# A minibinder for the ribonuclease P protein component

The target is the ribonuclease P protein component from Micrococcales: MLPARFRMRHGDEFAQAISSGARSSTRRVVVHFFTGSTRAETARVGFVVSKAVGGAVQRNQVKRRLRAVMAEDLTELPTGAEVVVRALPSAAGASFAELRGDLRRSWRRAQEKDHRRHGSRVPTGGRVR

The starting binder has 63 residues: SSEKMFEFFEIAEQFDDPKELIALYVAAVKPEVEKNNMSGGEGRRFARELGEPFMEILREKLQ

Computed backbone of the complex, before any changes:
Amino acid sequence: MLPARFRMRHGDEFAQAISSGARSSTRRVVVHFFTGSTRAETARVGFVVSKAVGGAVQRNQVKRRLRAVMAEDLTELPTGAEVVVRALPSAAGASFAELRGDLRRSWRRAQEKDHRRHGSRVPTGGRVR
Amino acid sequence: SSEKMFEFFEIAEQFDDPKELIALYVAAVKPEVEKNNMSGGEGRRFARELGEPFMEILREKLQ
């Protein structure tokens, strides 16, 4: 379960992550990753599930599963990160393991992009890039 | 920009608290509408395609 202090609740937090964050996607999820917020010391994670995923019960199930994945990774998130996770329609049929793999790959990739924007970190050569 | 507009609509529909809808509008929607209005034709398209539908969502949630 994602603790309440890490839950994104405010519309301007969502706006900042989407407008200013680095974006990465898989076929099942989109992640916006922004650091540099001055409004919170803890990471904040928000979730958006597309109406195309299904009805309310199905959308709530997908949202709950994505929260569980992010709760597992919570200690890896930088202080002050604002992270928005959006489920795409194909998330509806995915297993938990598929959602976990997609979401982890996506948020780590978005974090790397966001970090590159803020620093001069040189990527290690030859692999993913 | 079309993709960001769509994402903002999806977010707006998930807020039940009008204060948070207004905060989303002020932070993300209003600046883009105002910037694009100053630019002419793109501003009018942005206001029509984002601003007006956002206000409809807000009105519905205030009922």
């Amino acid at each position: 379960m994602l603790p309440a202090r890490f839950r994104m609740r405010h519309g301007d937090e969502f706006a900042q992550a989407i407008s200013s964050g680095a974006r990465s996607s898989t076929r099942r999820v989109v992640v916006h990753f922004f650091t540099g917020s001055t409004r919170a010391e803890t990471a904040r994670v928000g979730f958006v599930v597309s109406k195309a995923v299904g009805g309310a019960v199905q959308r709530n199930q997908v949202k709950r599963r994505l929260r569980a994945v992010m709760a597992e990774d919570l200690t890896e998130l930088p202080t002050g990160a604002e992270v928005v996770v959006r489920a795409l329609p194909s998330a509806a049929g995915a297993s938990f393991a598929e959602l976990r793999g997609d979401l982890r790959r996506s948020w780590r990739r978005a974090q790397e992009k966001d970090h590159r924007r803020h620093g001069s970190r040189v990527p290690t050569g030859g692999r993913v890039r | 920009s079309s993709e960001k507009m769509f994402e903002f609509f999806e977010i707006a529909e998930q807020f039940d608290d009008p204060k948070e809808l207004i905060a989303l509008y002020v932070a993300a929607v209003k600046p883009e509408v105002e910037k694009n209005n100053m630019s002419g034709g793109e501003g009018r398209r942005f206001a029509r395609e984002l601003g007006e539908p956002f206000m409809e969502i807000l009105r519905e949630k205030l009922q």

The site combines a nonpolar patch, formed by target F14, A15, I18 and V48, with a largely basic rim that includes target R9, R23, K51, K63 and R86. The binder meets it with helix 1, helix 2 and the loop between them.

All structures and mutation effects here are inferred by computation, not measured. Mutations are always in the binder, and each mutant is compared with the template, the best design up to that point.

## Helix 1, the loop and the start of helix 2

Problem 1. Binder F8 rests on target A15 and I18, and binder F15 lies against target R9, H10, G11 and F14. Does F8N/F15K do anything to predicted binding?

Solution. Yes, it is predicted to weaken it, and no reliable complex emerges. Trading two aromatic rings for polar groups probably costs packing, though the two effects cannot be separated.

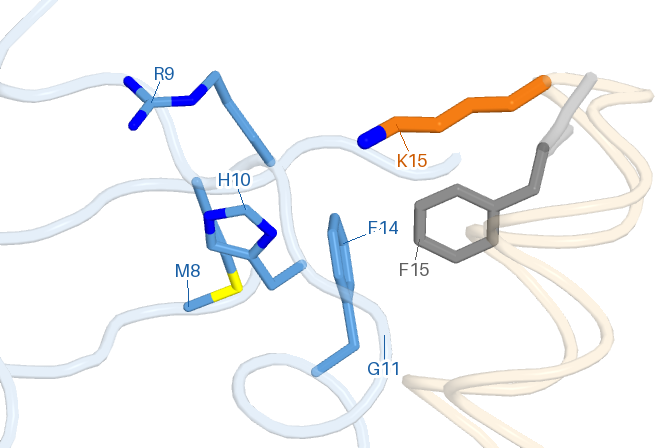
F15K laid onto the template's pose near target R9, H10, G11 and F14, with the old side chain gray, the new one orange and target residues blue. In every panel, a dashed line is a polar contact in that particular model; the description keeps to bonds found in a majority of the models.

Problem 2. Binder I11, in helix 1, touches target F14, I18 and V48. Should I11M be avoided?

Solution. Yes, predicted binding drops, and the binder's placement becomes uncertain. Methionine is still nonpolar, so its greater length or flexibility may be the difficulty.

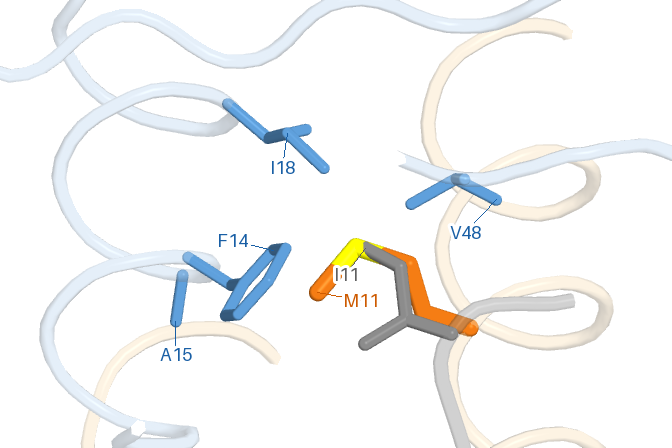
I11M beside target F14, A15, I18 and V48.

Problem 3. Consider F8W, which enlarges the ring lying on target A15 and I18. Does it raise, lower or preserve predicted binding?

Solution. It is expected to preserve it, and the template stays. Tryptophan covers the same target residues, suggesting that its extra bulk is tolerated but adds little.

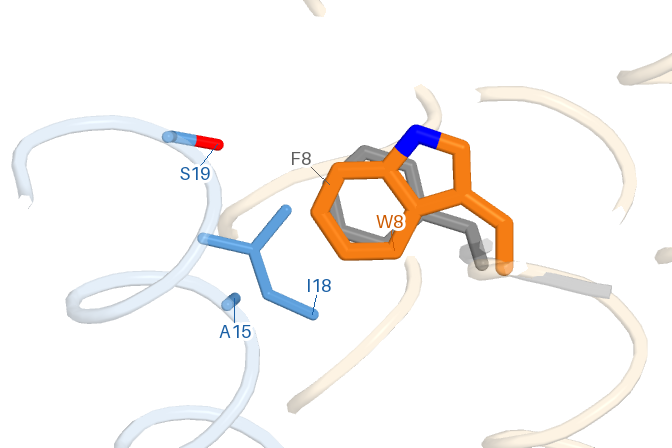
F8W beside target A15, I18 and S19.

Problem 4. Binder E20, in helix 2, leans on target H10 and hydrogen-bonds to it and to the backbone of target G11. Is E20M better than, worse than or the same as the template?

Solution. Worse, by prediction, with no dependable bound arrangement. A likely reason is that methionine cannot reproduce the carboxylate's hydrogen bonds.

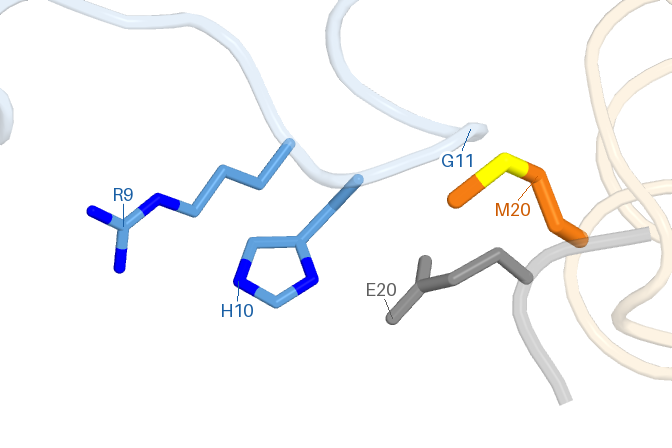
E20M beside target R9, H10 and G11.

Problem 5. Binder E10, in helix 1, sits against target S50. Determine whether E10W retains, exceeds or falls short of the template's predicted binding.

Solution. It falls short, and the modelled contacts are too uncertain to read. A bulky indole may suit this polar, basic edge less well than an acid does.

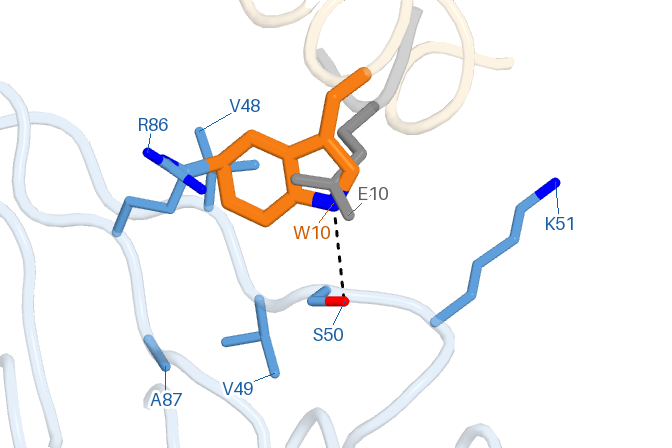
E10W beside target V48, S50, K51 and R86.

Problem 6. Binder I11 meets target F14, I18 and V48, while binder E13 forms a salt bridge with target K51. Does I11M/E13D improve complementarity?

Solution. No, computed binding worsens, and the binder has no clear position. I11M is unfavorable alone, so the effect of shortening the acid remains unknown.

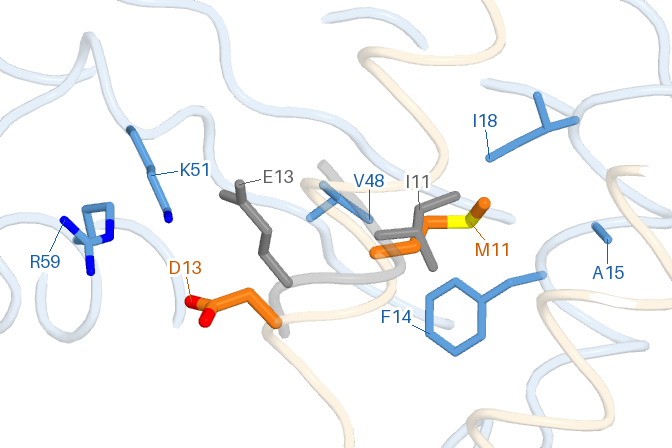
I11M/E13D with target F14, I18, V48 and K51.

Problem 7. Binder F15 covers target R9, H10, G11 and F14, while binder A23, in helix 2, only grazes target G11 and D12. Does F15M/A23R affect binding at all?

Solution. Yes, the prediction is weaker binding, without a trustworthy structure. Losing the flat ring or adding a long arginine could be responsible.

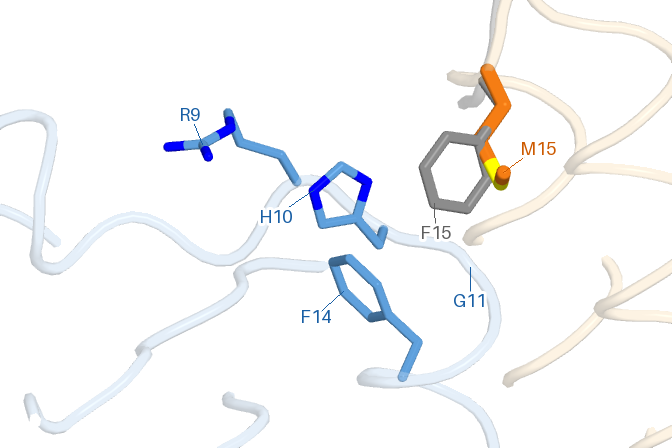
F15M laid onto the template's pose near target R9, H10, G11 and F14.

Problem 8. F15E changes only the loop residue that meets target R9, H10, G11 and F14. Should it be avoided?

Solution. Yes, binding is expected to drop, and the docking is unresolved. Even with target R9 nearby, an acid apparently cannot replace the ring's nonpolar surface.

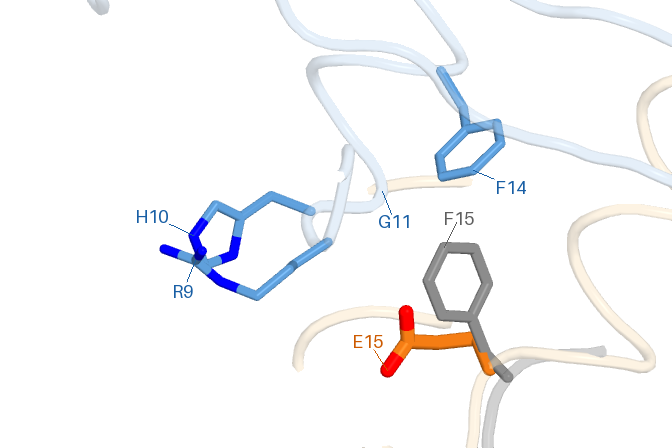
F15E laid onto the template's pose near target R9, H10, G11 and F14.

Problem 9. Consider F8H, which puts a different ring over target A15 and I18. Does it raise, lower or preserve binding?

Solution. It lowers predicted binding and leaves the complex ill-defined. Since tryptophan is tolerated, histidine is probably too small or too polar for these partners.

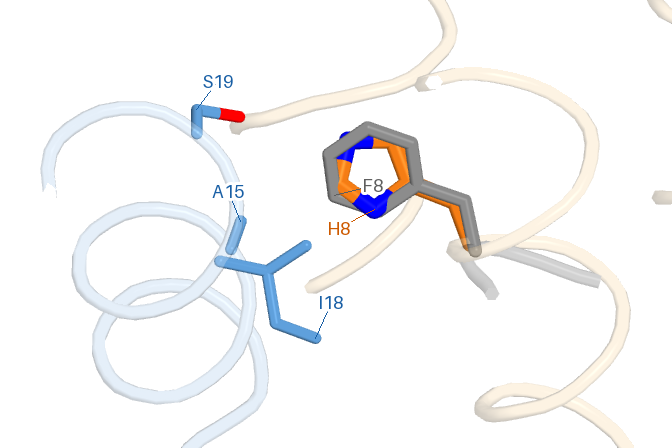
F8H beside target A15, I18 and S19.

Problem 10. I11A trims the side chain facing target F14, I18 and V48 to a methyl group. Is this mutant better, worse or the same?

Solution. Far better in the prediction, and it becomes the template. Binder A11 touches only target F14, but binder Q14 now meets that ring too and hydrogen-bonds to the backbone of target F47. Binder E7 gains contact with target I18 while losing its salt bridge to target R86. A small residue plausibly lets helix 1 seat more comfortably, which also fits the result with methionine.

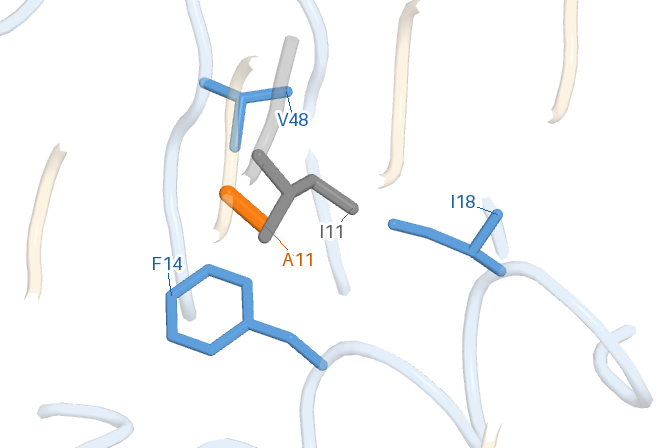
I11A beside target F14, I18 and V48.

Problem 11. Binder F8 contacts target A15 and I18, and binder F15 contacts target R9, H10, G11 and F14. Determine whether F8T/F15W retains, exceeds or falls short of the template's binding.

Solution. It is predicted to fall far short, with no credible placement. Threonine may cover too little, or tryptophan may crowd the loop, but neither is tested alone.

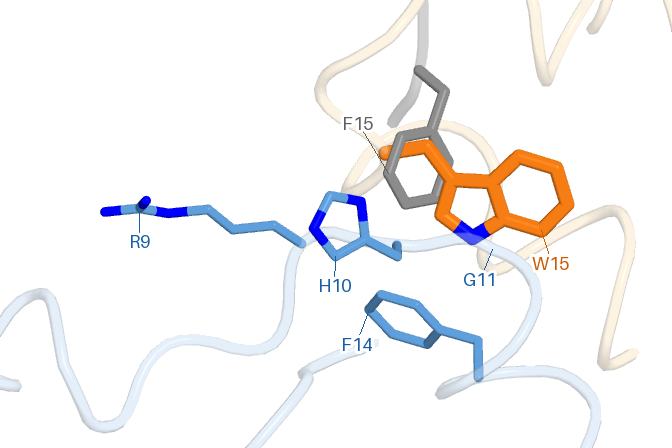
F15W beside target R9, H10, G11 and F14.

## Along helix 2 and the edge of helix 1

Problem 12. Binder P31, in helix 2, just brushes target S19. Does P31L improve complementarity?

Solution. Yes, modelled binding improves greatly, and P31L is carried forward. Binder L31 lies against target A15, Q16 and S19. Leucine probably extends the packed surface, and removing proline may also regularize the helix.

Helix 1 adjusts too. Binder K4 hydrogen-bonds to the backbone of target I18, binder F6 meets target R86, and binder E7 pairs with target R23. The contacts that binder E7 and Q14 gained with I11A disappear.

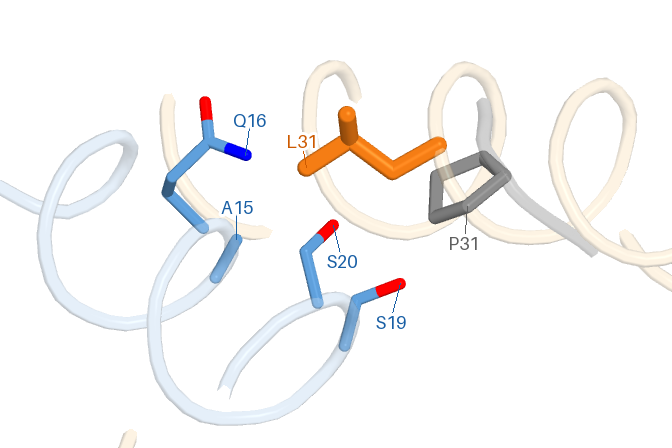
P31L beside target A15, Q16, S19 and S20.

Problem 13. Binder F6 rests on target R86, while binder L21, in helix 2, has no consistent target contact. Does F6K/L21I do anything to binding?

Solution. Yes, it strengthens predicted binding, and both mutations join the template. Binder Q14 gains a hydrogen bond to the backbone of target V49, and binder E10 loses one to target S50. The contacts do not explain the gain: binder K6 sits near the like charge of target R86, and binder I21 still has no steady partner. Neither mutation can be credited alone.

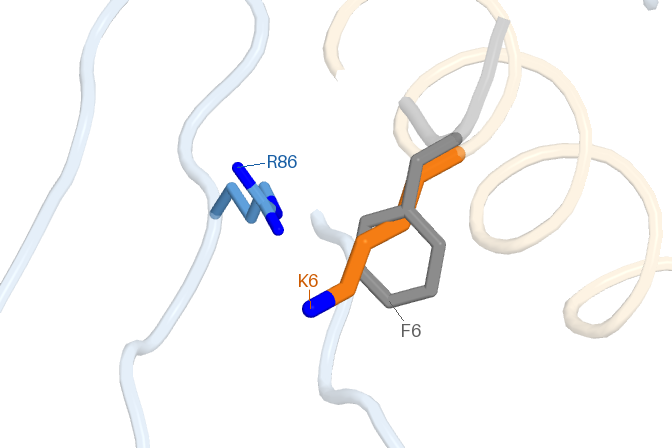
F6K beside target R86.

Problem 14. Binder L24, within helix 2, lies on target G11 and A15. Should L24P be avoided?

Solution. Yes, computed binding drops sharply. Proline keeps only the contact with target G11. Binder A27 leaves target D12, binder K4 stops packing against target I18, and binder Q14 loses its bond to target V49. Such scattered losses suggest that proline distorts the helix and shifts the binder.

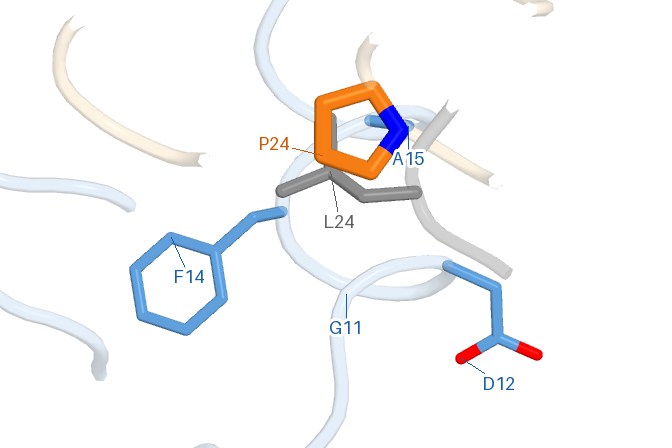
L24P beside target G11, D12, F14 and A15.

## The nonpolar patch and its charged rim

Problem 15. Binder F8 now spans target A15, I18 and S19. Does F8D raise, lower or preserve binding?

Solution. It is predicted to lower it. Aspartate hardly reaches target A15 and I18, and binder K4 loses both its packing and its hydrogen bond with target I18. As with histidine, a smaller, more polar residue seems a poor cover for this patch.

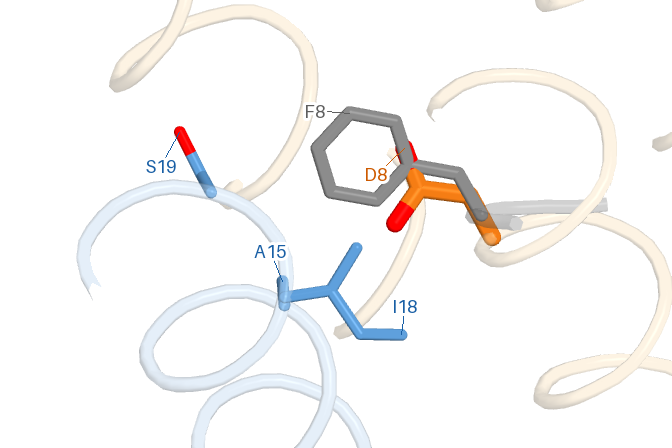
F8D beside target A15, I18 and S19.

Problem 16. Binder E3, in helix 1, forms salt bridges with target R23 and R86, and binder F15 still covers target R9, H10, G11 and F14. Is E3F/F15T better, worse or the same?

Solution. Far worse, as computed, and no convincing complex forms. Removing the acid and removing the loop's ring could each contribute.

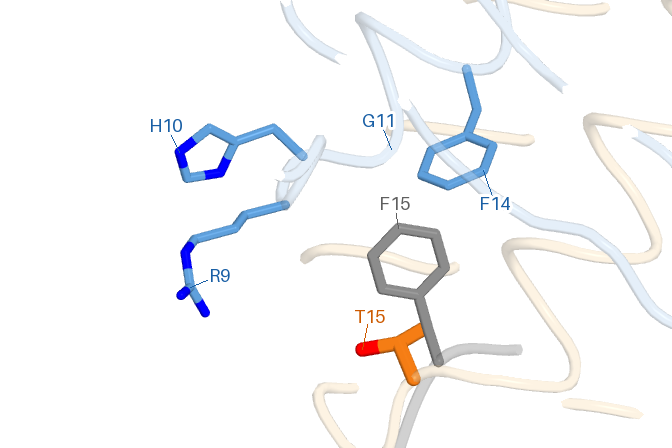
F15T laid onto the template's pose near target R9, H10, G11 and F14.

Problem 17. Binder E10 touches target S50 and pairs with target R86, while binder A11 touches target F14. Determine whether E10W/A11D retains, exceeds or falls short of the template's binding.

Solution. Predicted binding falls far short, and the bound geometry is uncertain. E10W is unfavorable alone in the starting design, and A11D may add the cost of burying a charge.

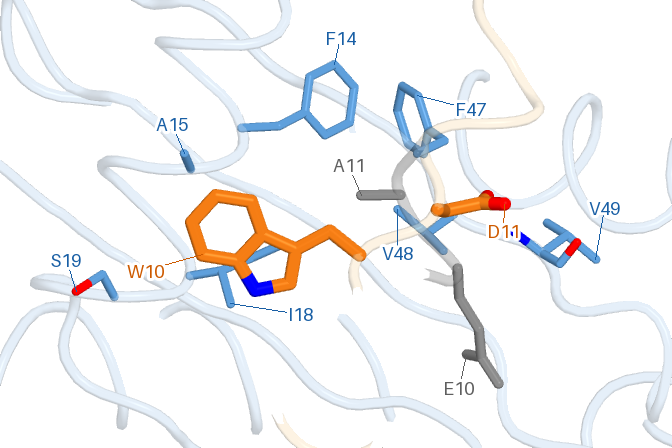
E10W/A11D laid onto the template's pose near target F14, I18, F47 and V48.

Problem 18. Binder E20 still hydrogen-bonds to target H10 and the backbone of target G11. Does E20F improve complementarity?

Solution. No, modelled binding worsens. The new ring contacts target R9, H10, G11 and F14, but the hydrogen bonds vanish and binder F15 loses target H10 and G11. The rings may compete for one surface, and as with methionine, nonpolar bulk appears not to replace the polar bonds.

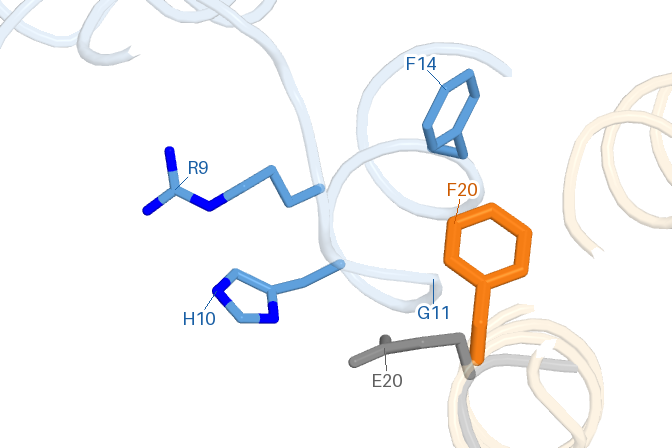
E20F beside target R9, H10, G11 and F14.

Problem 19. Binder F15 lies across target R9, H10, G11 and F14, and binder A23 skims target G11 and D12. Does F15L/A23R affect binding at all?

Solution. Not really: it is predicted to be about neutral, and the template stays. Binder L15 keeps only target F14. Binder R23 rests on target D12, whose like charge is now close to binder E20. The arginine's contact may offset the lost packing, although no single mutant confirms this. F15M/A23R arises on a different template, so the two do not rank leucine against methionine.

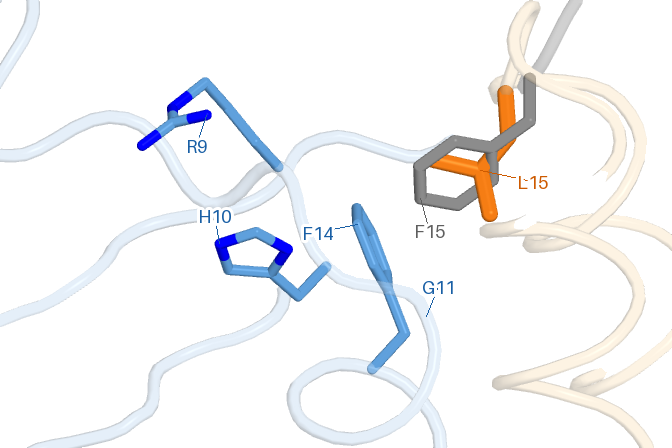
F15L beside target R9, H10, G11 and F14.

## The whole interface

The best design carries F6K/I11A/L21I/P31L, has a confidently modelled interface and is predicted to bind far better than the start: SSEKMKEFFEAAEQFDDPKEIIALYVAAVKLEVEKNNMSGGEGRRFARELGEPFMEILREKLQ

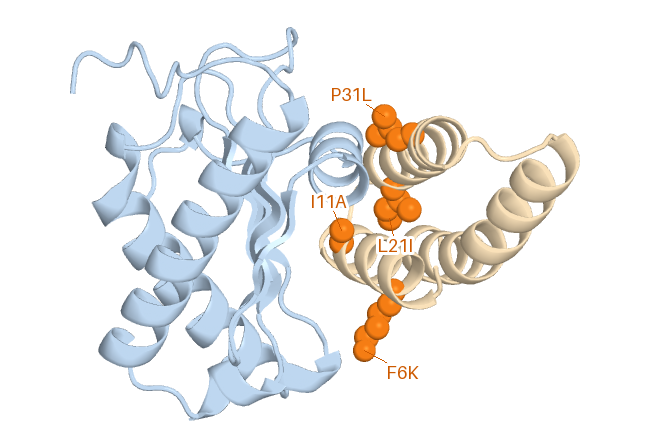
The final complex, with the target pale blue, the binder pale orange and side chains that differ from the start as orange spheres.

At the center of this site, the predictions favor nonpolar side chains sized to their places. Binder position 8 suits phenylalanine or tryptophan over target A15 and I18, whereas position 11 suits alanine against target F14. In the binder's loop, phenylalanine is the best-supported choice at 15, with leucine tolerated alongside A23R. Leucines at binder positions 24 and 31 lay helix 2 along the target helix running from G11 past S19.

Around the rim, the predictions favor polar partners: acids at binder positions 3, 7 and 10 facing target R23 and R86, binder Q14 bonding to target K63 and the V49 backbone, and binder E20 bonding to target H10 and G11. Binder K4, E32 and K35 add hydrogen bonds around target I18 and S19, and F6K/L21I is favored as a pair for unclear reasons.

In the binder, the predictions argue against small or polar residues at 8, charge at 15, longer side chains at 11, tryptophan at 10, nonpolar replacements at 20, and proline at 24 or 31.